User: The target is a toxin from Alphaproteobacteria, possibly a single domain of it.

Target sequence: MSVSYRFTRDAIEDLLSIWLYGDERWGEDQADRYQDELHAACQRIADGEAVTSVVEGKPDVRYLHCGRHFIFYVPSRSEVVVIAVLHERMDLPARLAKRLKGGA

Starting minibinder: EEEEEEEFERVARRAAKLSRFLSRLGLPPEEAIEILARMLERAADGDGTSRWSVRVLKFVLMYYVERYRDTDDDDDDVSKLFLYYLDLLRKRQ

Structure prediction before any mutation:
């Protein structure tokens, strides 16, 4: 039985930024397809069908690599909460730390 | 004149696409406005967002506030939020 997933406000900002960058660089169709890929990965996480890892030092936070981004999330019995979608070349520990401190 | 009109149409088309993206996420209007304003603030602080994308974000923000300002809802908070963020964005130009 699959659970639902949702995005925090910070994660939505990440997705919007990704869409804008892709649209500007490769056009609307490619930007849309990449968003579909990210959402499908979120659905696989919610379905329990993805192989994911735990963030070092953050036992409640897991991640999955999708495309050029890492999807960071917190699982629970009823839902998966995606807290960040960050490009693989970013300073991931620094960026994630800010999200966990200022996240609502 | 012709370049300005074509650019406006390109921005409007992207803004319509982005607003549909936000709508599919099921966000309440006040949350969408806050998110767009936060993105514009970070862009003004030099986070690498292009001027083109800033124009798209501003267009979507204005669309959201104008759309929800016309409802019969007695929620003045959306109007106050709109005016506050518009004033903030104007000062950062």
């Amino acid at each position: 039985m699959s659970v639902s997933y949702r995005f925090t406000r910070d994660a939505i900002e990440d997705l919007l930024s990704i869409w804008l960058y892709g649209d500007e660089r490769w056009g609307e169709d490619q930007a849309d397809r990449y968003q579909d890929e990210l959402h499908a990965a979120c659905q696989r996480i919610a379905d329990g069908e993805a192989v994911t890892s735990v963030v070092e030092g953050k036992p409640d936070v897991r991640y999955l690599h999708c495309g050029r981004h890492f999807i960071f999330y917190v699982p629970s019995r009823s839902e998966v909460v995606v807290i960040a979608v960050l490009h693989e070349r970013m300073d991931l520990p620094a960026r994630l730390a800010k999200r966990l401190k200022g996240g609502a | 004149e012709e370049e300005e009109e074509e650019e406006f149409e390109r921005v409007a088309r992207r803004a319509a696409k982005l607003s549909r993206f936000l709508s599919r996420l099921g966000l309440p209007p006040e949350e969408a406005i806050e998110i767009l304003a936060r993105m514009l603030e970070r862009a003004a602080d030099g986070d690498g967002t292009s001027r083109w994308s800033v124009r798209v974000l501003k267009f979507v923000l204005m669309y959201y506030v104008e759309r929800y300002r016309d409802t019969d809802d007695d929620d003045d908070d959306v109007s106050k939020l709109f005016l506050y963020y518009l004033d903030l964005l104007r000062k950062r130009q």

Model: All structures and binding effects discussed here are computed, not measured.

User: What does I35Y do in the binder's second helix?

Model: I35Y is predicted to weaken binding sharply. I35 rests against target R9 and I12, whereas the tyrosine candidate has no reliable binding mode. The ring may be too large for this space.

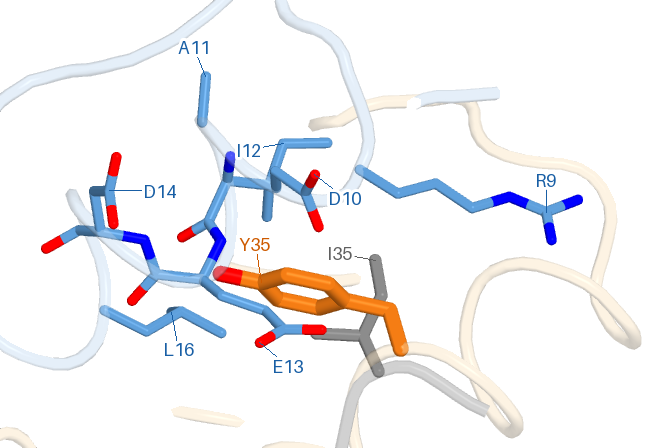
I35Y laid onto the earlier pose near target R9, I12 and E13, with the old side chain gray, the new one orange and target residues blue. These views use one predicted model apiece and draw its polar contacts as dashes; the description keeps to bonds found in a majority of the models.

User: And S53D, in the third helix?

Model: S53D is predicted to be deleterious. S53 touches target L20, and aspartate brings a negative charge close to target E24, so repulsion is a likely cause.

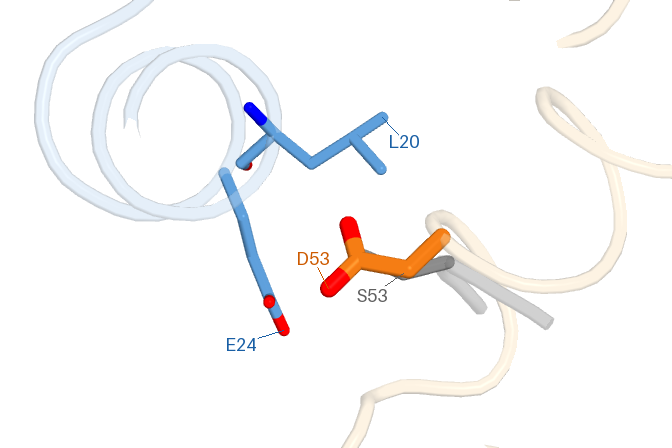
S53D with target L20 and E24.

User: What about R38Y, in the second helix?

Model: The modelled interface deteriorates with R38Y. R38 forms salt bridges with target D10 and E13. Tyrosine instead lies against R9 and D10, hydrogen bonding to the latter. The binder also shifts: its R13 and R14 lose their salt bridges to target E28 and D23, while its K17 and R20 pick up those partners. The exchange apparently falls short.

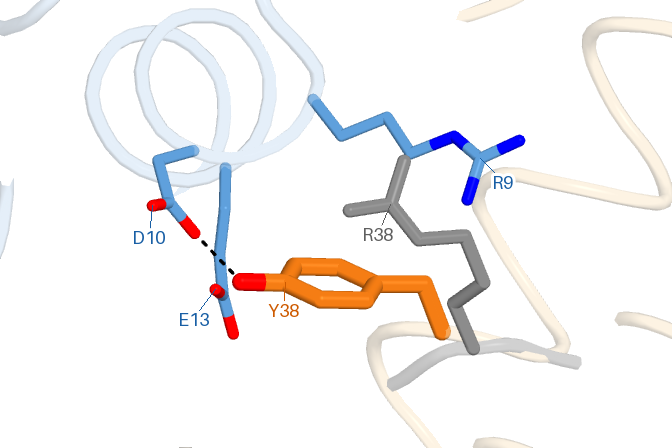
R38Y with target R9, D10 and E13, the old binder laid onto the new pose.

User: Does R38M behave differently?

Model: R38M is predicted to be strongly deleterious, leaving no dependable pose. Methionine is long and flexible like arginine but cannot pair with target D10 or E13. Both replacements remove the positive charge, suggesting that it matters here.

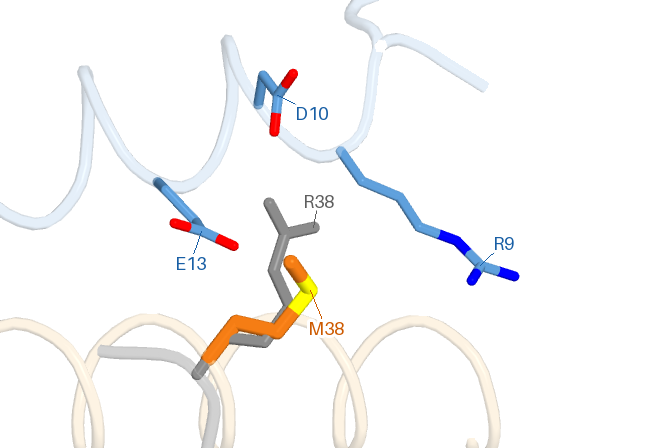
R38M laid onto the earlier pose near target R9, D10 and E13.

User: How does E31F/R42M fare, with both mutations in that helix?

Model: E31F/R42M is predicted to weaken binding greatly. In the baseline, E31 pairs with target R9 and R42 with target E13. This candidate removes both charges and cannot be placed with confidence, though neither mutation can be blamed individually.

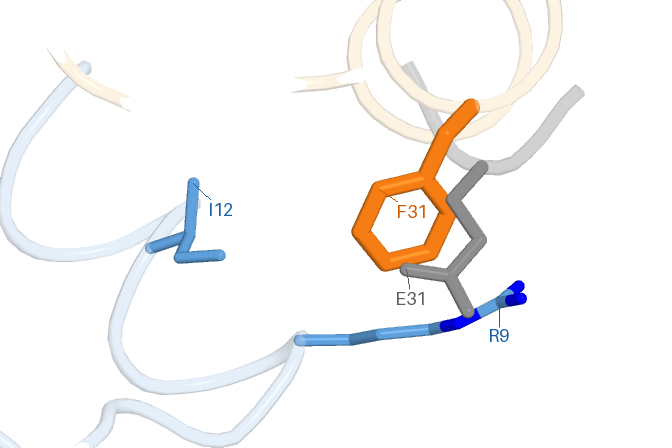
E31F with target R9 and I12.

User: And R14Y/R42Y, spanning the first two helices?

Model: With R14Y/R42Y the modelled interface deteriorates severely, and the pose becomes uncertain. R14 and R42 form salt bridges with target D23 and E13, respectively. Neutral tyrosines probably suit these acidic partners poorly, but their separate effects are unknown.

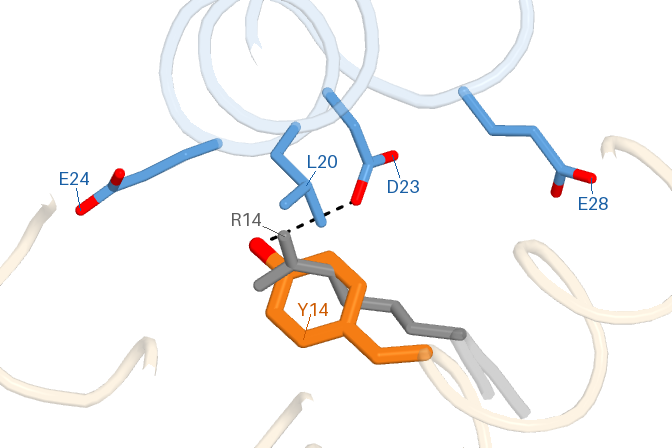
R14Y with target L20, D23, E24 and E28.

User: What happens with M39Y, in the second helix?

Model: M39Y is predicted to be highly deleterious. M39 nestles against target E13, L16 and S17, while the tyrosine candidate finds no convincing placement. A rigid ring may not fit where a flexible chain does.

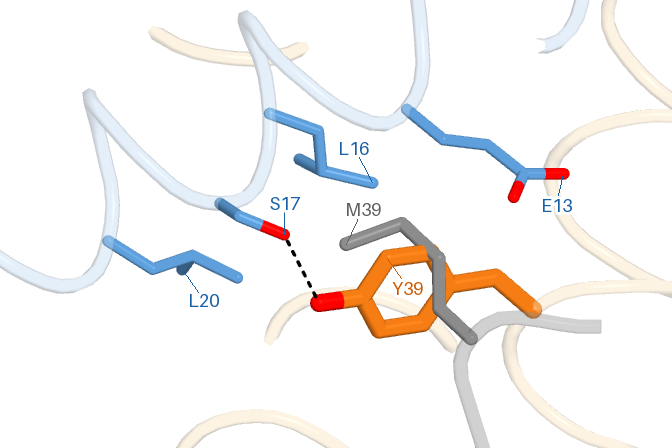
M39Y with target E13, L16, S17 and L20.

User: What about E31H alone?

Model: E31H is predicted to be neutral, so the baseline stays. Histidine gives up the salt bridge with target R9 and only grazes it. Binder R13 also loses its pairing with target E28. Neither bridge appears essential.

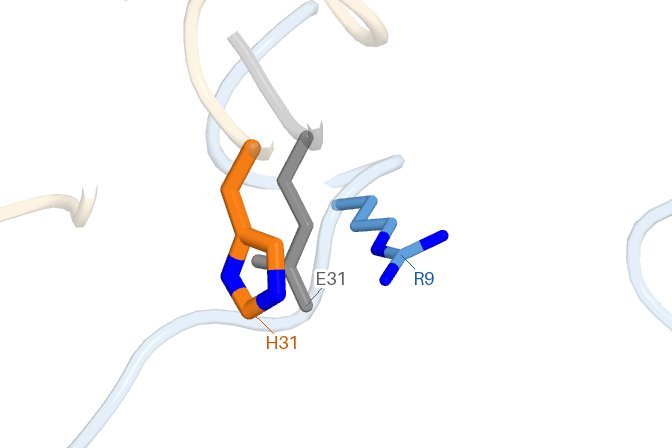
E31H with target R9.

User: And L27F, in the loop between the first two helices?

Model: L27F is predicted to weaken binding. Leucine and phenylalanine both lean on target I12, so the contacts do not explain the difference.

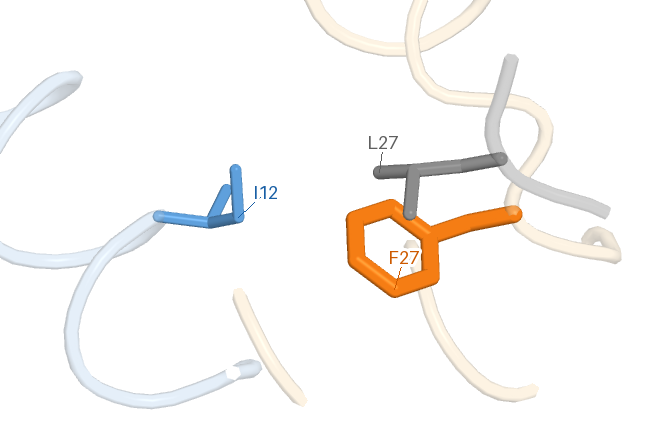
L27F with target I12.

User: What does F21L do in the first helix?

Model: F21L is predicted to strengthen binding and becomes the baseline. F21 contacts target L15, L16 and Q35, whereas leucine contacts W19 and Q35. Elsewhere, binder R38 loses its packing against target E13. The smaller hydrophobic side chain may settle more comfortably beside the target's tryptophan.

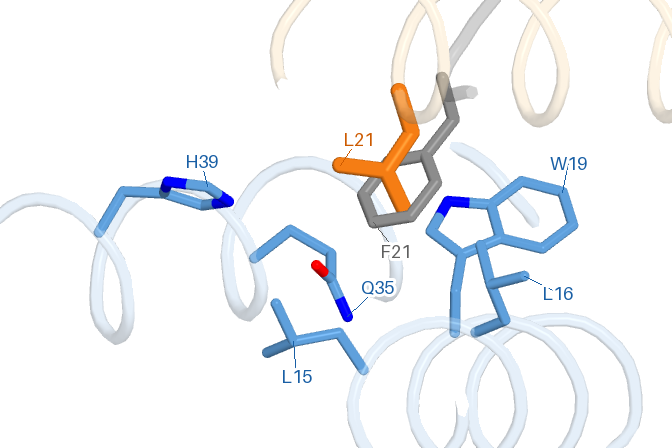
F21L with target L15, L16, W19 and Q35.

User: How does K17H/E31Q compare with that?

Model: K17H/E31Q leaves predicted binding about the same and is not kept. K17, in the first helix, forms salt bridges with target E28 and D32. Histidine loses these but still touches W19 and E28 and hydrogen bonds to D32, which may compensate. Q31 makes only marginal contact with target R9, again suggesting that this salt bridge is dispensable.

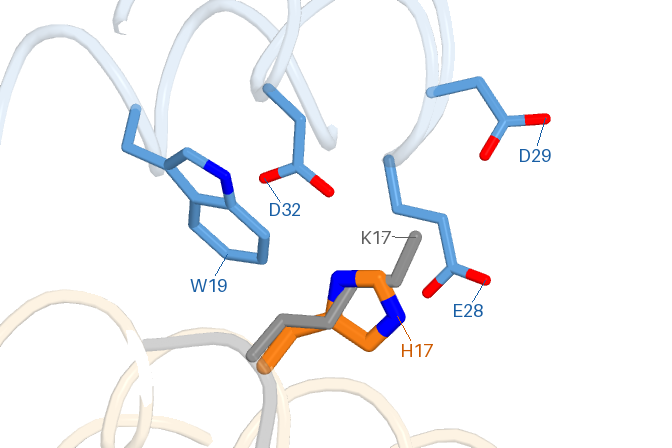
K17H with target W19, E28, D29 and D32.

User: And R24L, also in the first helix?

Model: R24L is predicted to be neutral and is set aside. R24 pairs with target D36 and touches H39, while leucine makes no lasting target contact. Those interactions seem to contribute little overall.

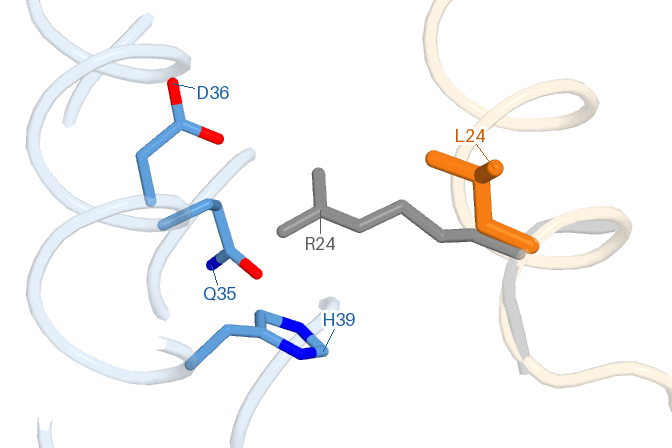
R24L with target Q35, D36 and H39.

User: What about its neighbor, with L25F?

Model: The modelled interface improves with L25F, which joins F21L in the baseline. Phenylalanine keeps leucine's contacts with target F7 and I12 and also reaches L15 and H39, probably filling this largely hydrophobic patch more completely. Binder R38 regains its packing against target E13, while binder E31 loses its packing against target R9.

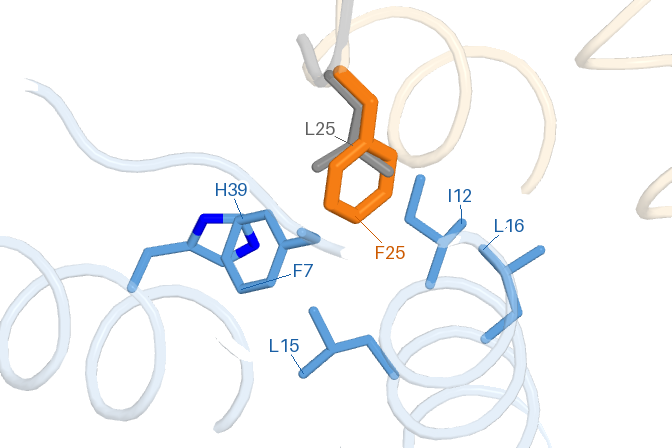
L25F with target F7, I12, L15 and H39.

User: Does D72G, in a binder loop, change anything?

Model: D72G has essentially no predicted effect on binding, and the baseline stands. Neither residue consistently touches the target. A new contact between binder I35 and target E13 brings no evident gain.

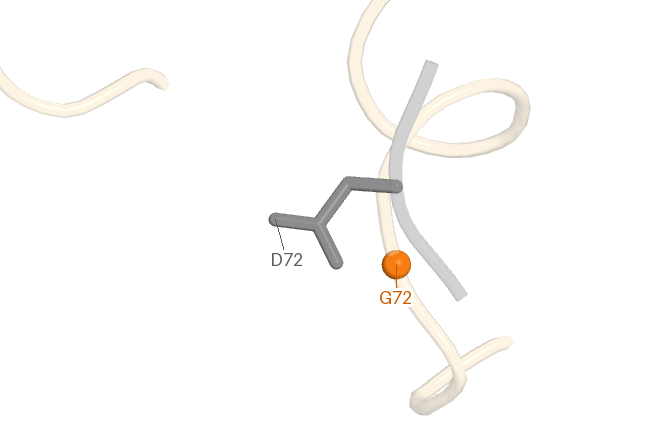
D72G, with no target residue close enough to be drawn.

User: And K17R/V56I, in the first and third helices?

Model: K17R/V56I is predicted to be beneficial, and both mutations are carried forward. In the current baseline's model, K17 only packs against target W19. Arginine keeps that contact and forms salt bridges with E28, D29 and D32, its broad charged group plausibly suiting this acidic cluster. I56 sits against target L20, as valine does. Binder W52 gains a hydrogen bond to target D23, and binder E31 packs against target R9 again. The benefit cannot be assigned to either mutation alone.

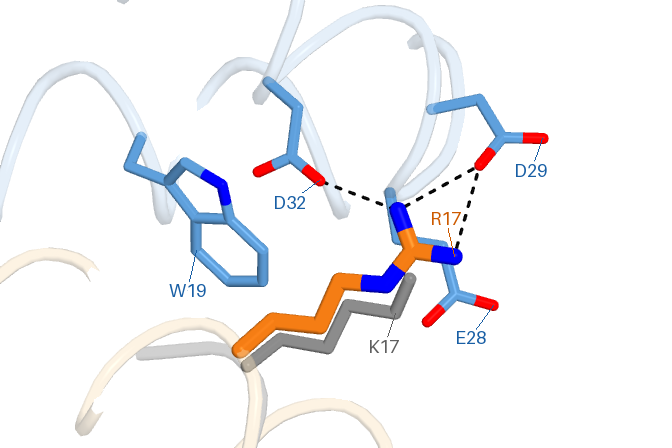
K17R with target W19, E28, D29 and D32.

User: What does F25W do from there?

Model: F25W is predicted to weaken binding. Tryptophan retains contacts with target F7, I12, L15 and H39, adds L16, and hydrogen bonds to H39. However, binder L18 and L21, both touching target L16 in the baseline, lose that contact, and binder E31 stops packing against target R9. The larger ring may gain its contacts at its neighbors' expense.

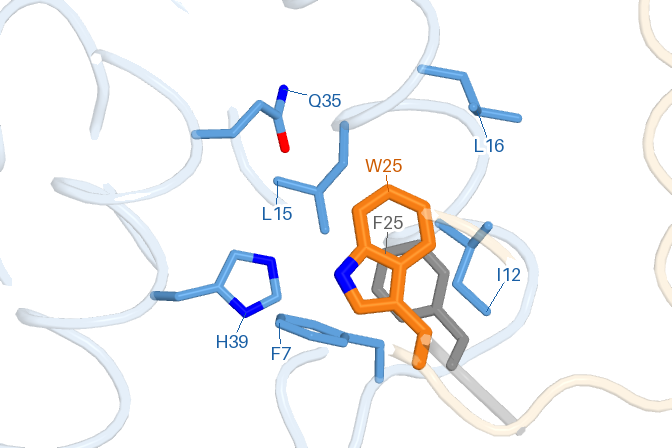
F25W with target F7, I12, L15, L16 and H39.

User: Which design is best overall?

Model: The candidate carrying K17R/F21L/L25F/V56I has a confidently modelled interface and is predicted to bind far better than the starting design.

Its sequence: EEEEEEEFERVARRAARLSRLLSRFGLPPEEAIEILARMLERAADGDGTSRWSVRILKFVLMYYVERYRDTDDDDDDVSKLFLYYLDLLRKRQ

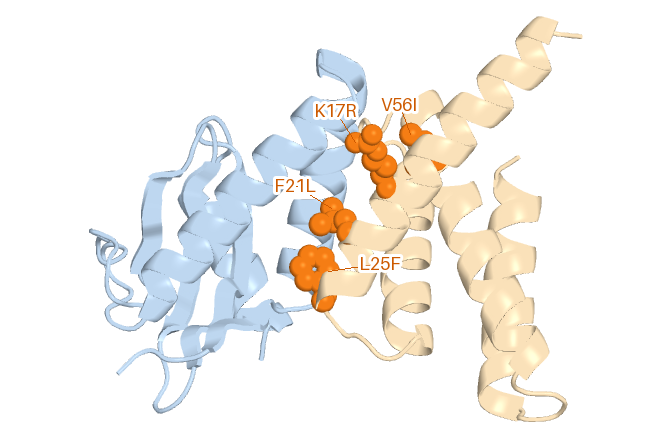
The final complex, with the target pale blue, the binder pale orange and side chains that differ from the start as orange spheres.

User: What does this target want from a binder?

Model: The predictions favor a closely fitted hydrophobic core bordered by positive charges. Binder L18, L21, L22, L27, I35 and M39 cover the target surface around I12, L16 and W19, while S53, I56 and L57 meet target L20. Size matters: leucine is preferred to phenylalanine at binder positions 21 and 27, but at 25 phenylalanine does better than either leucine or tryptophan.

Around that core, arginines face the target's acids. Binder R38 pairs with target E13 and has the clearest individual support. R42, also at E13, R14 at D23 and E28, and R17 at E28, D29 and D32 are supported only by paired mutations. Binder positions 24, 31 and 72 appear more tolerant.

The predictions argue against tyrosine at binder position 35 or 39, removing the charge at 38, and placing an acid at 53 beside target E24. They also caution against extra bulk that displaces neighboring contacts.